# A nanobody against bacterial ribosomal protein bL17

The surface this nanobody covered on bL17, a protein of the bacterial large ribosomal subunit, was largely helical, with leucines and a tyrosine set among charged side chains. Every structure and binding outcome here came from a predictive model, and none was measured.

Target sequence: MRHRNTKRKLGRKTGPRVSMLRNLVESVILYESIQTTKAKAKEARKIVEKLITIGKKGDLASRRQLMKYLYTDLSVKKILEVLAPKYKNRKGGYTRVTLLGTRKGDGAEIVKLELV

Starting nanobody: EVQLVESGGGLVQAGGSLRLSCAASGSISGIYLMGWYRQAPGKQRVVVASILRRSLTYYSNSVKGRFTISRDNAKNTVYLQMNSLKPEDTAVYYCWLRRSVDSQYWGQGTQVTVSS

Here is the predicted structure of the unmutated complex.
Amino acid sequence: MRHRNTKRKLGRKTGPRVSMLRNLVESVILYESIQTTKAKAKEARKIVEKLITIGKKGDLASRRQLMKYLYTDLSVKKILEVLAPKYKNRKGGYTRVTLLGTRKGDGAEIVKLELV
Amino acid sequence: EVQLVESGGGLVQAGGSLRLSCAASGSISGIYLMGWYRQAPGKQRVVVASILRRSLTYYSNSVKGRFTISRDNAKNTVYLQMNSLKPEDTAVYYCWLRRSVDSQYWGQGTQVTVSS
């Protein structure tokens, strides 16, 4: 399975990795700050910013797009009712990545991914 | 870690009201989701209501309009005002707290019984 090897850009279904990434994205939306590896933060960051941009449109089609990705109604509401208004006059750059250090076992860079 | 203590359950006639409280203690920081689940005899535990911070709320369709969730962040306490109670609201109600990543905590449960 792709979650255990280097070919993470295959165009095929990769359920466990996709599910993990969706969980990270939803956590950033709900809790506004997470700690994770730099690699995961880079992937999650792109999606978080895309979802916020979709939410700024505010129409029914945008709500349906958010619901396809996010697991909970509360996270969709957070984007539409809190984050989209907050970032109304901002063109991207809704997130920040801060280096926290390296993990001792494998040397992976650990970062904080948070909303600005 | 985090401890949750519920109170306010009991026996009430249909049409009546109850107010549940849940106090959270321990190592609590940042943004948390708090809420209530319920479990009727022989059924799965299901969400009733949840709240993020003070104002972003979710209600299941079966309780929308009758129940109100609120939160006192200074006391780390969540409340569930239950009005217009029906016999089908009879269940053990569990306080629930979820913080970032895959951490969640449950209270011991409080019995709510609504008699005809």

Numbering runs sequentially along each chain, without an antibody scheme. Initially, the binder's CDR1 lay against target Tyr31, Glu32 and Leu74, while CDR2 covered target Leu30, Asp73, Leu74, Lys77 and Lys78. All substitutions were in the binder, and each mutant was built from and compared with the incumbent, the best design up to that point.

## The CDR loops between target Tyr31 and Lys78

The first mutant combined leucine 56 to glutamine, arginine 98 to lysine and arginine 99 to glutamate. Leu56 had packed against target Leu74, Lys77 and Lys78, while both arginines only grazed target Tyr31. The model estimated that binding fell sharply, and it found no reliable pose. A polar amide may have suited Leu74 and the lysines' hydrocarbon stems poorly, but three simultaneous changes left the cause open.

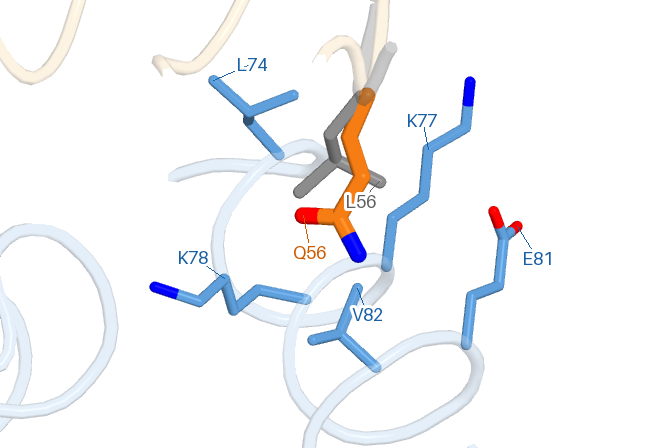
Leucine 56 to glutamine, overlaid on the earlier pose near target Leu74, Lys77 and Lys78, with the old side chain gray, the new one orange and target residues blue. Here and below, any dashes link polar atoms that lie close in one sampled model; the discussion ignores those that don't recur across predictions.

Next came tyrosine 32 to aspartate, arginine 99 to lysine and serine 100 to alanine, all at residues that brushed target Tyr31. The predicted complex seemed more loosely bound, and its arrangement was uncertain. Replacing an aromatic ring with a charge was the most drastic change, though the faint original contacts explained little.

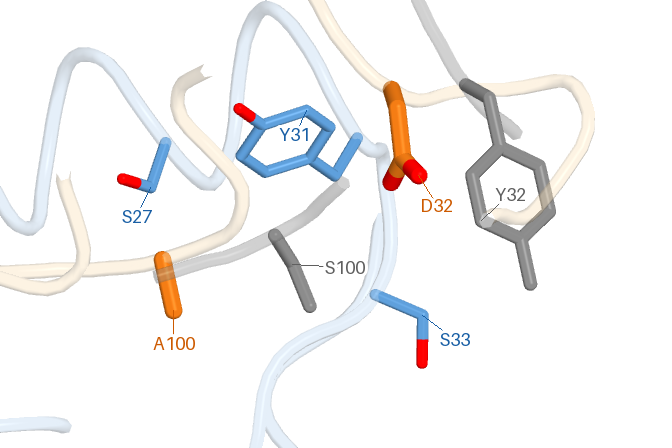
Serine 100 to alanine and tyrosine 32 to aspartate, with target Ser27, Tyr31 and Ser33.

Another mutant carried leucine 33 to glutamate, leucine 56 to isoleucine and arginine 99 to glutamate. Both leucines had rested on target Leu74, with Leu56 also reaching Lys77 and Lys78, and Arg99 skimmed target Tyr31. The computed binding call was much weaker than the incumbent's, with no dependable docking. A carboxylate beside the hydrophobic Leu74 was one plausible cost.

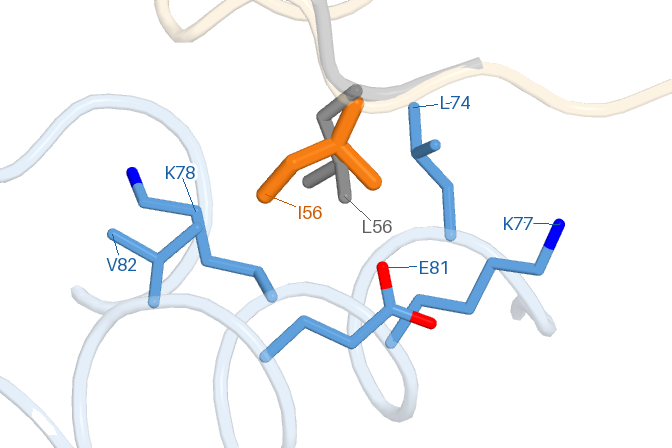
Leucine 56 to isoleucine, overlaid on the earlier pose beside target Leu74, Lys77 and Lys78.

Tyrosine 32 to phenylalanine, leucine 52 to phenylalanine and arginine 98 to glutamine were tested together. Leu52 had sat against target Leu30 and Lys78, and the other two lightly touched target Tyr31. Here's how this one came out: it was predicted to bind far worse. The model could not place it securely, perhaps because a ring fitted badly in the leucine's space.

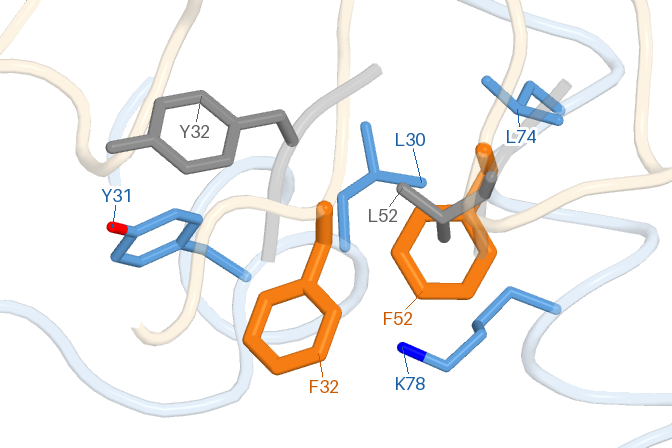
Leucine 52 to phenylalanine and tyrosine 32 to phenylalanine, with target Leu30, Tyr31, Leu74 and Lys78.

Leucine 33 to isoleucine, leucine 56 to phenylalanine and tyrosine 58 to glycine followed. The old side chains had together covered target Asp73, Leu74, Lys77 and Lys78. The model estimated a large loss of binding and settled on no convincing pose. Reshaping two hydrophobic contacts while deleting a third side chain may have been too much for this patch.

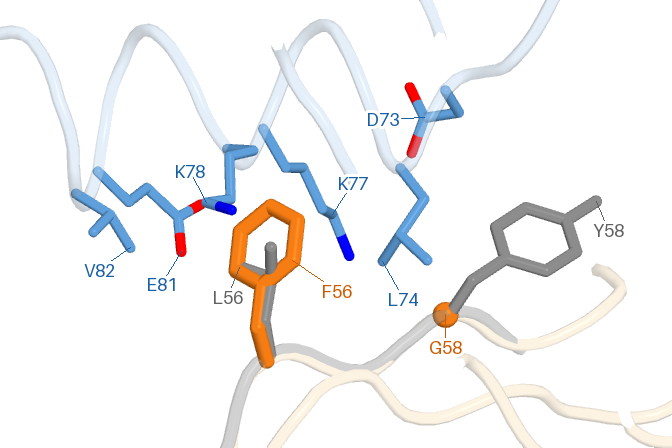
Leucine 56 to phenylalanine and tyrosine 58 to glycine, overlaid on the earlier pose by target Asp73, Leu74, Lys77 and Lys78.

Leucine 56 to tyrosine was tried alone, at the residue lying across target Leu74, Lys77 and Lys78. With it, the modelled complex seemed less tightly bound and had no well-defined geometry. Since nothing else changed, the site apparently preferred leucine's flexible aliphatic shape to a broad, polar-tipped ring.

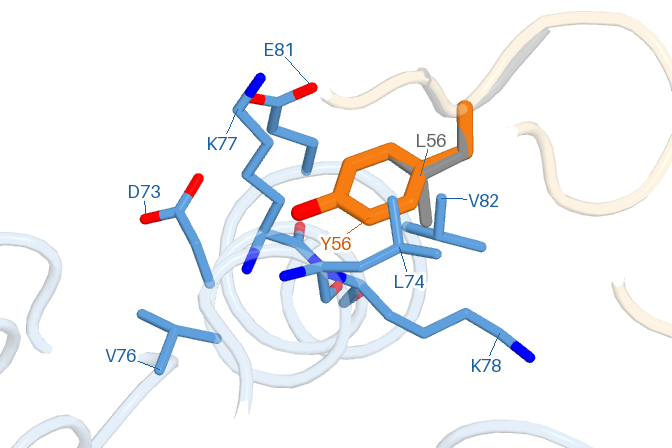
Leucine 56 to tyrosine, overlaid on the earlier pose among target Leu74, Lys77, Lys78 and Val82.

Arginine 99 to glutamate was also tried alone, where the arginine had made glancing contact with target Tyr31. The predicted call was weaker binding, without a trustworthy pose. So small a contact did not explain the loss, although charge reversal may have mattered. This substitution could also have contributed in the two earlier mutants that contained it.

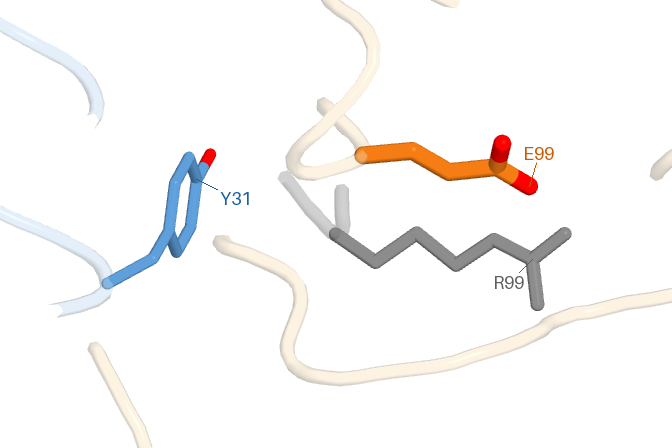
Arginine 99 to glutamate beside target Tyr31.

## The rim around target Tyr31 and Glu32

Arginine 53 to threonine changed a CDR2 residue that just reached target Glu32. As the model saw it, this mutant bound better, and it became the incumbent. Thr53 made no lasting target contact. Binder Leu33 moved from target Leu74 to Tyr31, while binder Leu56 lost Leu74 and binder Tyr58 lost Asp73. Those contacts did not account for the gain, though shedding a long cation near a lysine-rich surface might have helped.

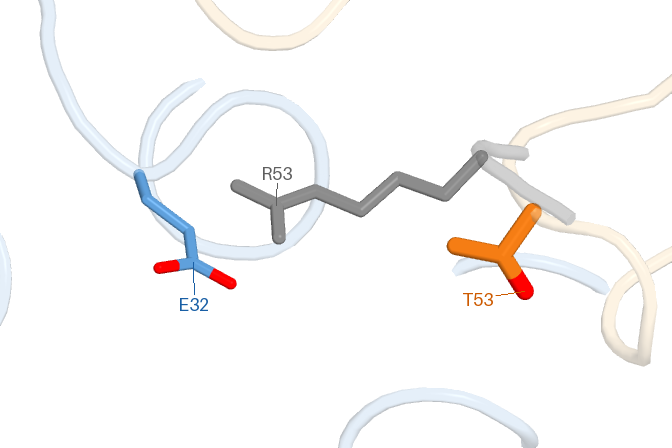
Arginine 53 to threonine near target Glu32.

With Thr53 retained, serine 100 to tyrosine enlarged a residue at the fringe of target Tyr31. The model estimated that this diminished binding. The new ring packed on target Ile34 and the pose shifted, suggesting that the added contact came at the expense of the fit elsewhere.

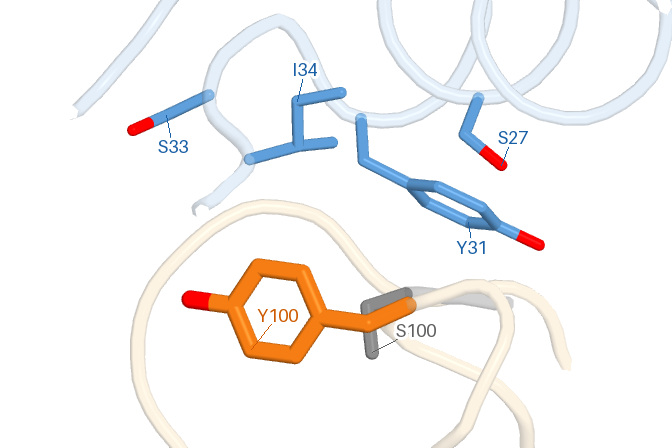
Serine 100 to tyrosine, with target Ser27, Tyr31 and Ile34.

The following mutant paired isoleucine 31 to asparagine with serine 100 to asparagine. Binder Ile31 had packed on target Tyr31 and Glu32, and Ser100 had grazed that tyrosine. The predicted complex seemed more tightly bound, so both substitutions were kept. In a shifted pose, binder Asn31 still touched target Tyr31, and Asn100 met target Asn23. Binder Leu33 traded Tyr31 for target Leu30 and Leu74, while Leu56 regained target Leu74 but left Lys77. Better leucine packing may have been the benefit, though neither asparagine could be credited alone.

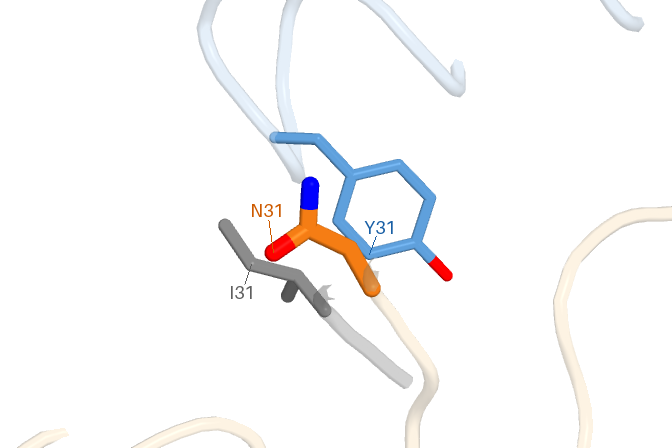
Isoleucine 31 to asparagine beside target Tyr31, with the old binder overlaid on the new pose.

## The flanks at target Asn23 and Asp73

Leucine 52 to alanine, threonine 57 to valine and tyrosine 58 to leucine came as a set. Leu52 had been packing on target Leu30 and Tyr31, Thr57 had a backbone hydrogen bond to target Lys77, and Tyr58 leaned on target Asp73. The computed call was weaker than the incumbent's. Val57 kept the bond and Leu58 touched target Asp73 and Leu74, but Ala52 scarcely reached the surface. The binder shifted, losing the backbone bonds from Arg98 and Arg99 to target Tyr31 and Val101's packing on target Asn23. A gap left by alanine was a likely contributor.

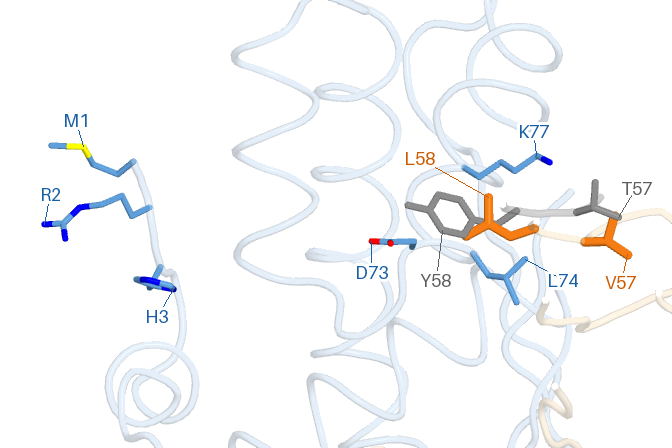
Tyrosine 58 to leucine and threonine 57 to valine, with target Asp73, Leu74 and Lys77.

Threonine 57 to tryptophan was combined with valine 101 to tyrosine. Thr57 had held target Lys77 through a backbone bond, while Val101 packed on target Asn23 and Tyr71 and made a backbone bond to Asn23. This pair was expected to bind much worse. Trp57 preserved its bond, and Tyr101 reached target Met20, Asn23, Leu24 and Ile34 and hydrogen-bonded to Thr36. However, the pose moved, taking binder Leu33 off target Leu30 and Arg98 off target Thr72. The added bulk seemingly pulled the binder away from more useful contacts.

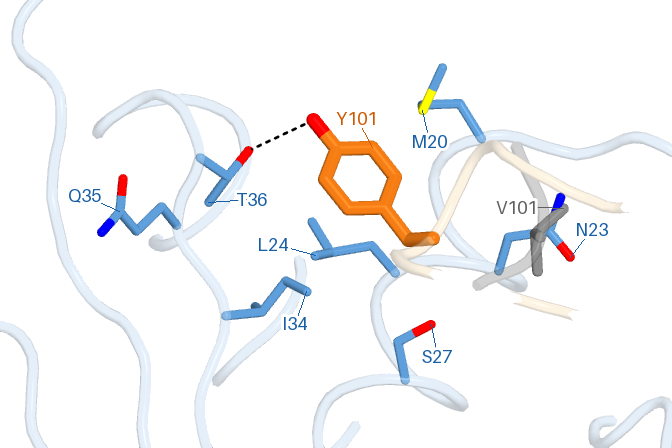
Valine 101 to tyrosine among target Met20, Asn23, Leu24, Ile34 and Thr36, with the old binder overlaid on the new pose.

Tyrosine 32 to methionine and tyrosine 58 to asparagine replaced rings that had skimmed target Tyr31 and packed on target Asp73, respectively. The model estimated a steep drop in binding. Met32 remained marginal, while Asn58 hydrogen-bonded to Asp73. In the altered pose, binder Arg98 bonded to target Asn23 and Ser27 but left Thr72, and binder Asn31 and Arg99 lost their hold on target Tyr31. The new polar bonds apparently did not repay what was lost.

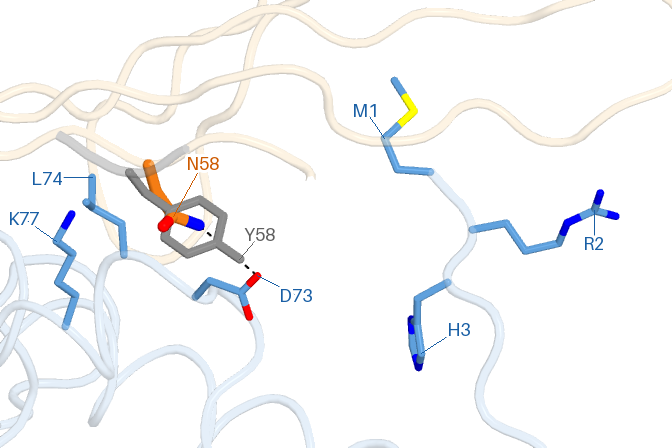
Tyrosine 58 to asparagine near target Asp73, Leu74 and Lys77.

Then came tyrosine 58 to leucine, arginine 98 to tyrosine and arginine 99 to lysine. Tyr58 had rested on target Asp73, Arg98 had a salt bridge to target Glu26 and packed on Thr72, and both arginines made backbone bonds to target Tyr31. The modelled complex seemed tighter, and this mutant became the incumbent.

Leu58 spanned target Asp73, Leu74 and Lys77. Tyr98 hydrogen-bonded to target Glu26, packed on Glu26, Leu30 and Thr72, and kept the backbone bond, while Lys99 made only faint contact. Binder Tyr32 and Leu33 engaged target Tyr31 as Asn31 let go, and Leu33 also reached target Thr72. Broader packing probably outweighed the lost salt bridge. No substitution was isolated, and Leu58 and Lys99 had each appeared in a less successful combination.

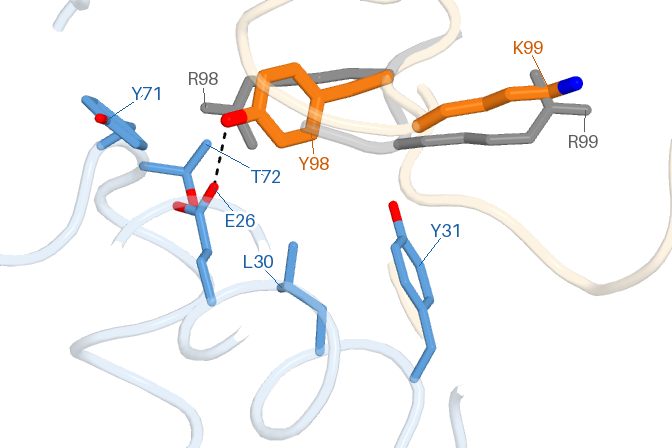
Arginine 98 to tyrosine and arginine 99 to lysine by target Glu26, Leu30, Tyr31 and Thr72, with the old binder overlaid on the new pose.

## The hydrophobic center at target Leu30 and Leu74

Leucine 52 to isoleucine altered a side chain nestled against target Leu30, Tyr31 and Leu74. The predicted call was far weaker binding, and no credible pose emerged. Isoleucine has leucine's size but branches closer to the backbone, so this position appeared to demand a particular shape as well as hydrophobicity.

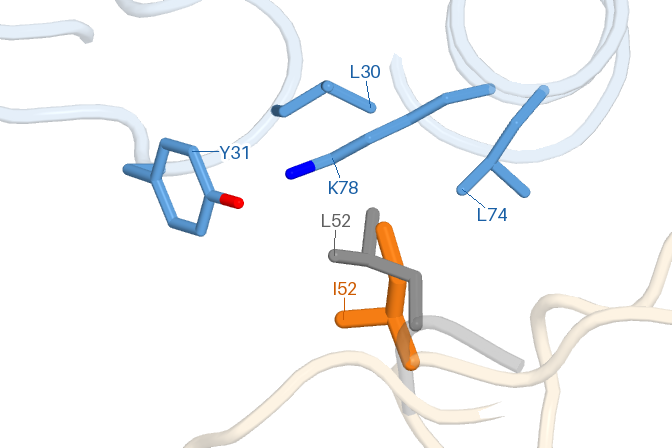
Leucine 52 to isoleucine, with target Leu30, Tyr31 and Leu74.

Leucine 33 to tyrosine, leucine 56 to valine and valine 101 to methionine were made together. Leu33 had touched target Leu30, Thr72 and Leu74, with a backbone bond to Tyr31. Leu56 covered target Leu74, Lys77, Lys78 and Val82, and Val101 met target Asn23 and Tyr71. The upshot was much poorer predicted binding. Tyr33 hydrogen-bonded to target Lys78 and the Leu30 backbone, and Met101 kept valine's partners, but Val56 had no consistent contact. The binder shifted, bringing framework Val47 onto the target and breaking Thr57's bond to target Lys77. Enlarging one leucine while shortening another probably upset the fit.

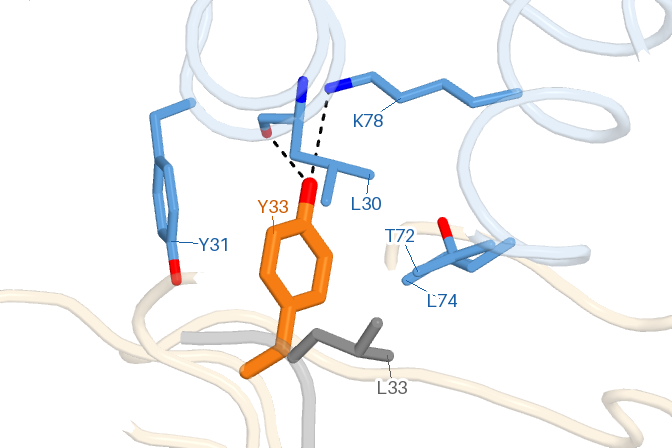
Leucine 33 to tyrosine among target Leu30, Tyr31, Leu74 and Lys78.

Leucine 52 to phenylalanine was paired with tyrosine 98 to arginine. Leu52 had contacted target Leu30, Tyr31 and Leu74, while Tyr98 engaged target Glu26, Leu30, Tyr31 and Thr72. The model estimated that binding dropped greatly, and it could not dock the mutant with confidence. Arginine had been tolerated in earlier incumbents, which made the phenylalanine a suspect, though losing the tyrosine's packing could also have hurt.

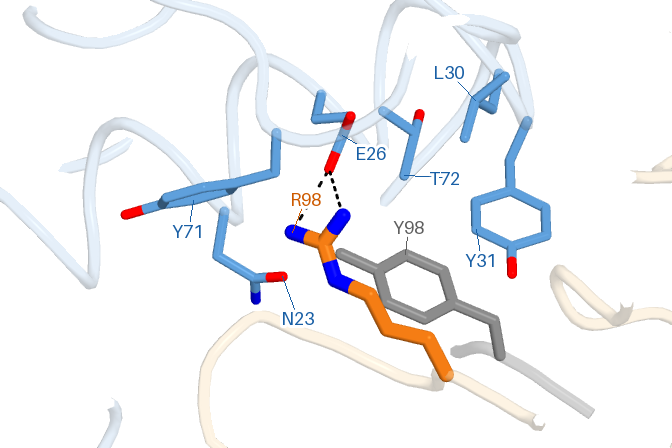
Tyrosine 98 to arginine, with target Glu26, Leu30, Tyr31 and Thr72.

Leucine 33 to phenylalanine went in with threonine 57 to valine. Leu33 had packed on target Leu30, Thr72 and Leu74, and the two residues made backbone bonds to target Tyr31 and Lys77, respectively. The predicted complex seemed far looser, with its orientation unresolved. Valine had preserved the Lys77 bond before, so crowding by the ring was the likelier explanation, though unproven.

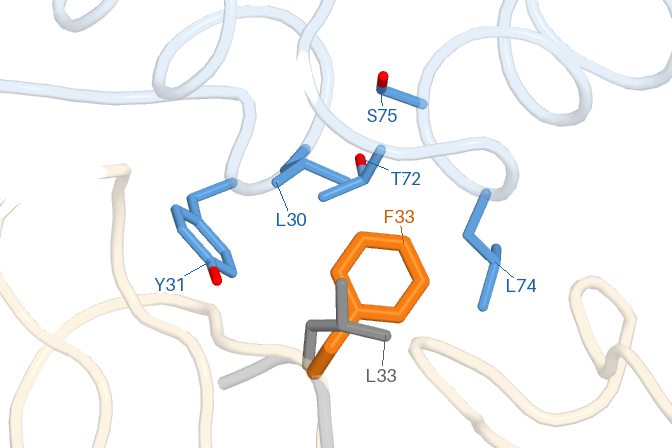
Leucine 33 to phenylalanine, overlaid on the earlier pose near target Leu30, Tyr31, Thr72 and Leu74.

Leucine 56 to valine, on its own, shortened the side chain spanning target Leu74, Lys77, Lys78 and Val82. The computed call was weaker than the incumbent's. Val56 retained only Leu74, and although binder Leu52 picked up target Lys78, binder Leu58 lost target Leu74. Valine seemed too short for the site, and since tyrosine had also fared worse, leucine looked well matched in both reach and shape.

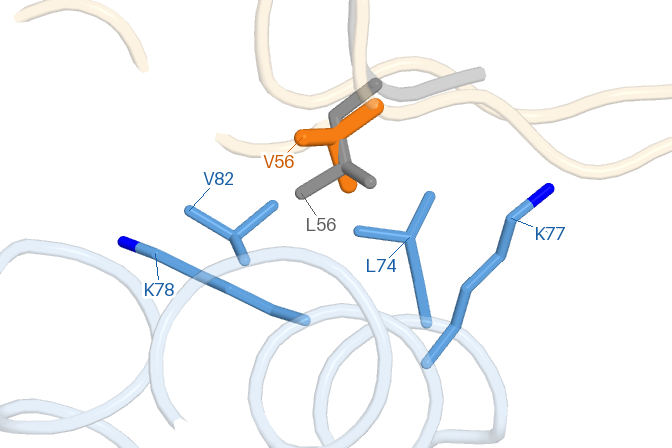
Leucine 56 to valine, with target Leu74, Lys77, Lys78 and Val82.

## The whole interface

The best design carried isoleucine 31 to asparagine, arginine 53 to threonine, tyrosine 58 to leucine, arginine 98 to tyrosine, arginine 99 to lysine and serine 100 to asparagine. It was predicted to bind far better than the starting nanobody, with a confidently modelled interface.

Final sequence: EVQLVESGGGLVQAGGSLRLSCAASGSISGNYLMGWYRQAPGKQRVVVASILTRSLTLYSNSVKGRFTISRDNAKNTVYLQMNSLKPEDTAVYYCWLYKNVDSQYWGQGTQVTVSS

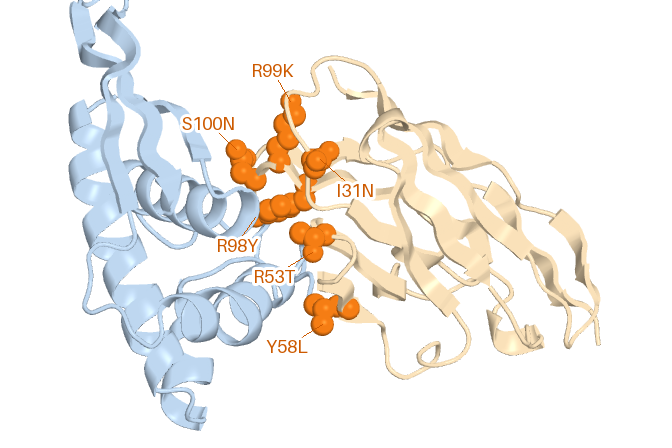
The final complex, with the target pale blue, the binder pale orange and the side chains that differ from the start as orange spheres.

The predictions favored leucines at binder positions 33, 52 and 56, covering target Leu30, Tyr31, Leu74, Val82 and the stems of Lys77 and Lys78. Single substitutions supported this at 52 and 56, whereas 33 was changed only in combinations. The favored design extended that packing with Leu58 near target Asp73, Tyr32 against target Tyr31, and Tyr98, which offered both a ring for target Leu30 and a hydrogen bond to Glu26. Backbone bonds tied binder positions 33 and 98 to target Tyr31 and position 57 to Lys77, while the compact Asn100, Val101 and Asp102 met target Asn23. At position 53, threonine was preferred to arginine.

The predictions argued against replacing the central leucines with rings, shorter side chains or beta-branched ones, and against glutamate at 99 or tyrosine at 100. New hydrogen bonds and peripheral contacts were generally a poor trade when they came with displacement of the central packing.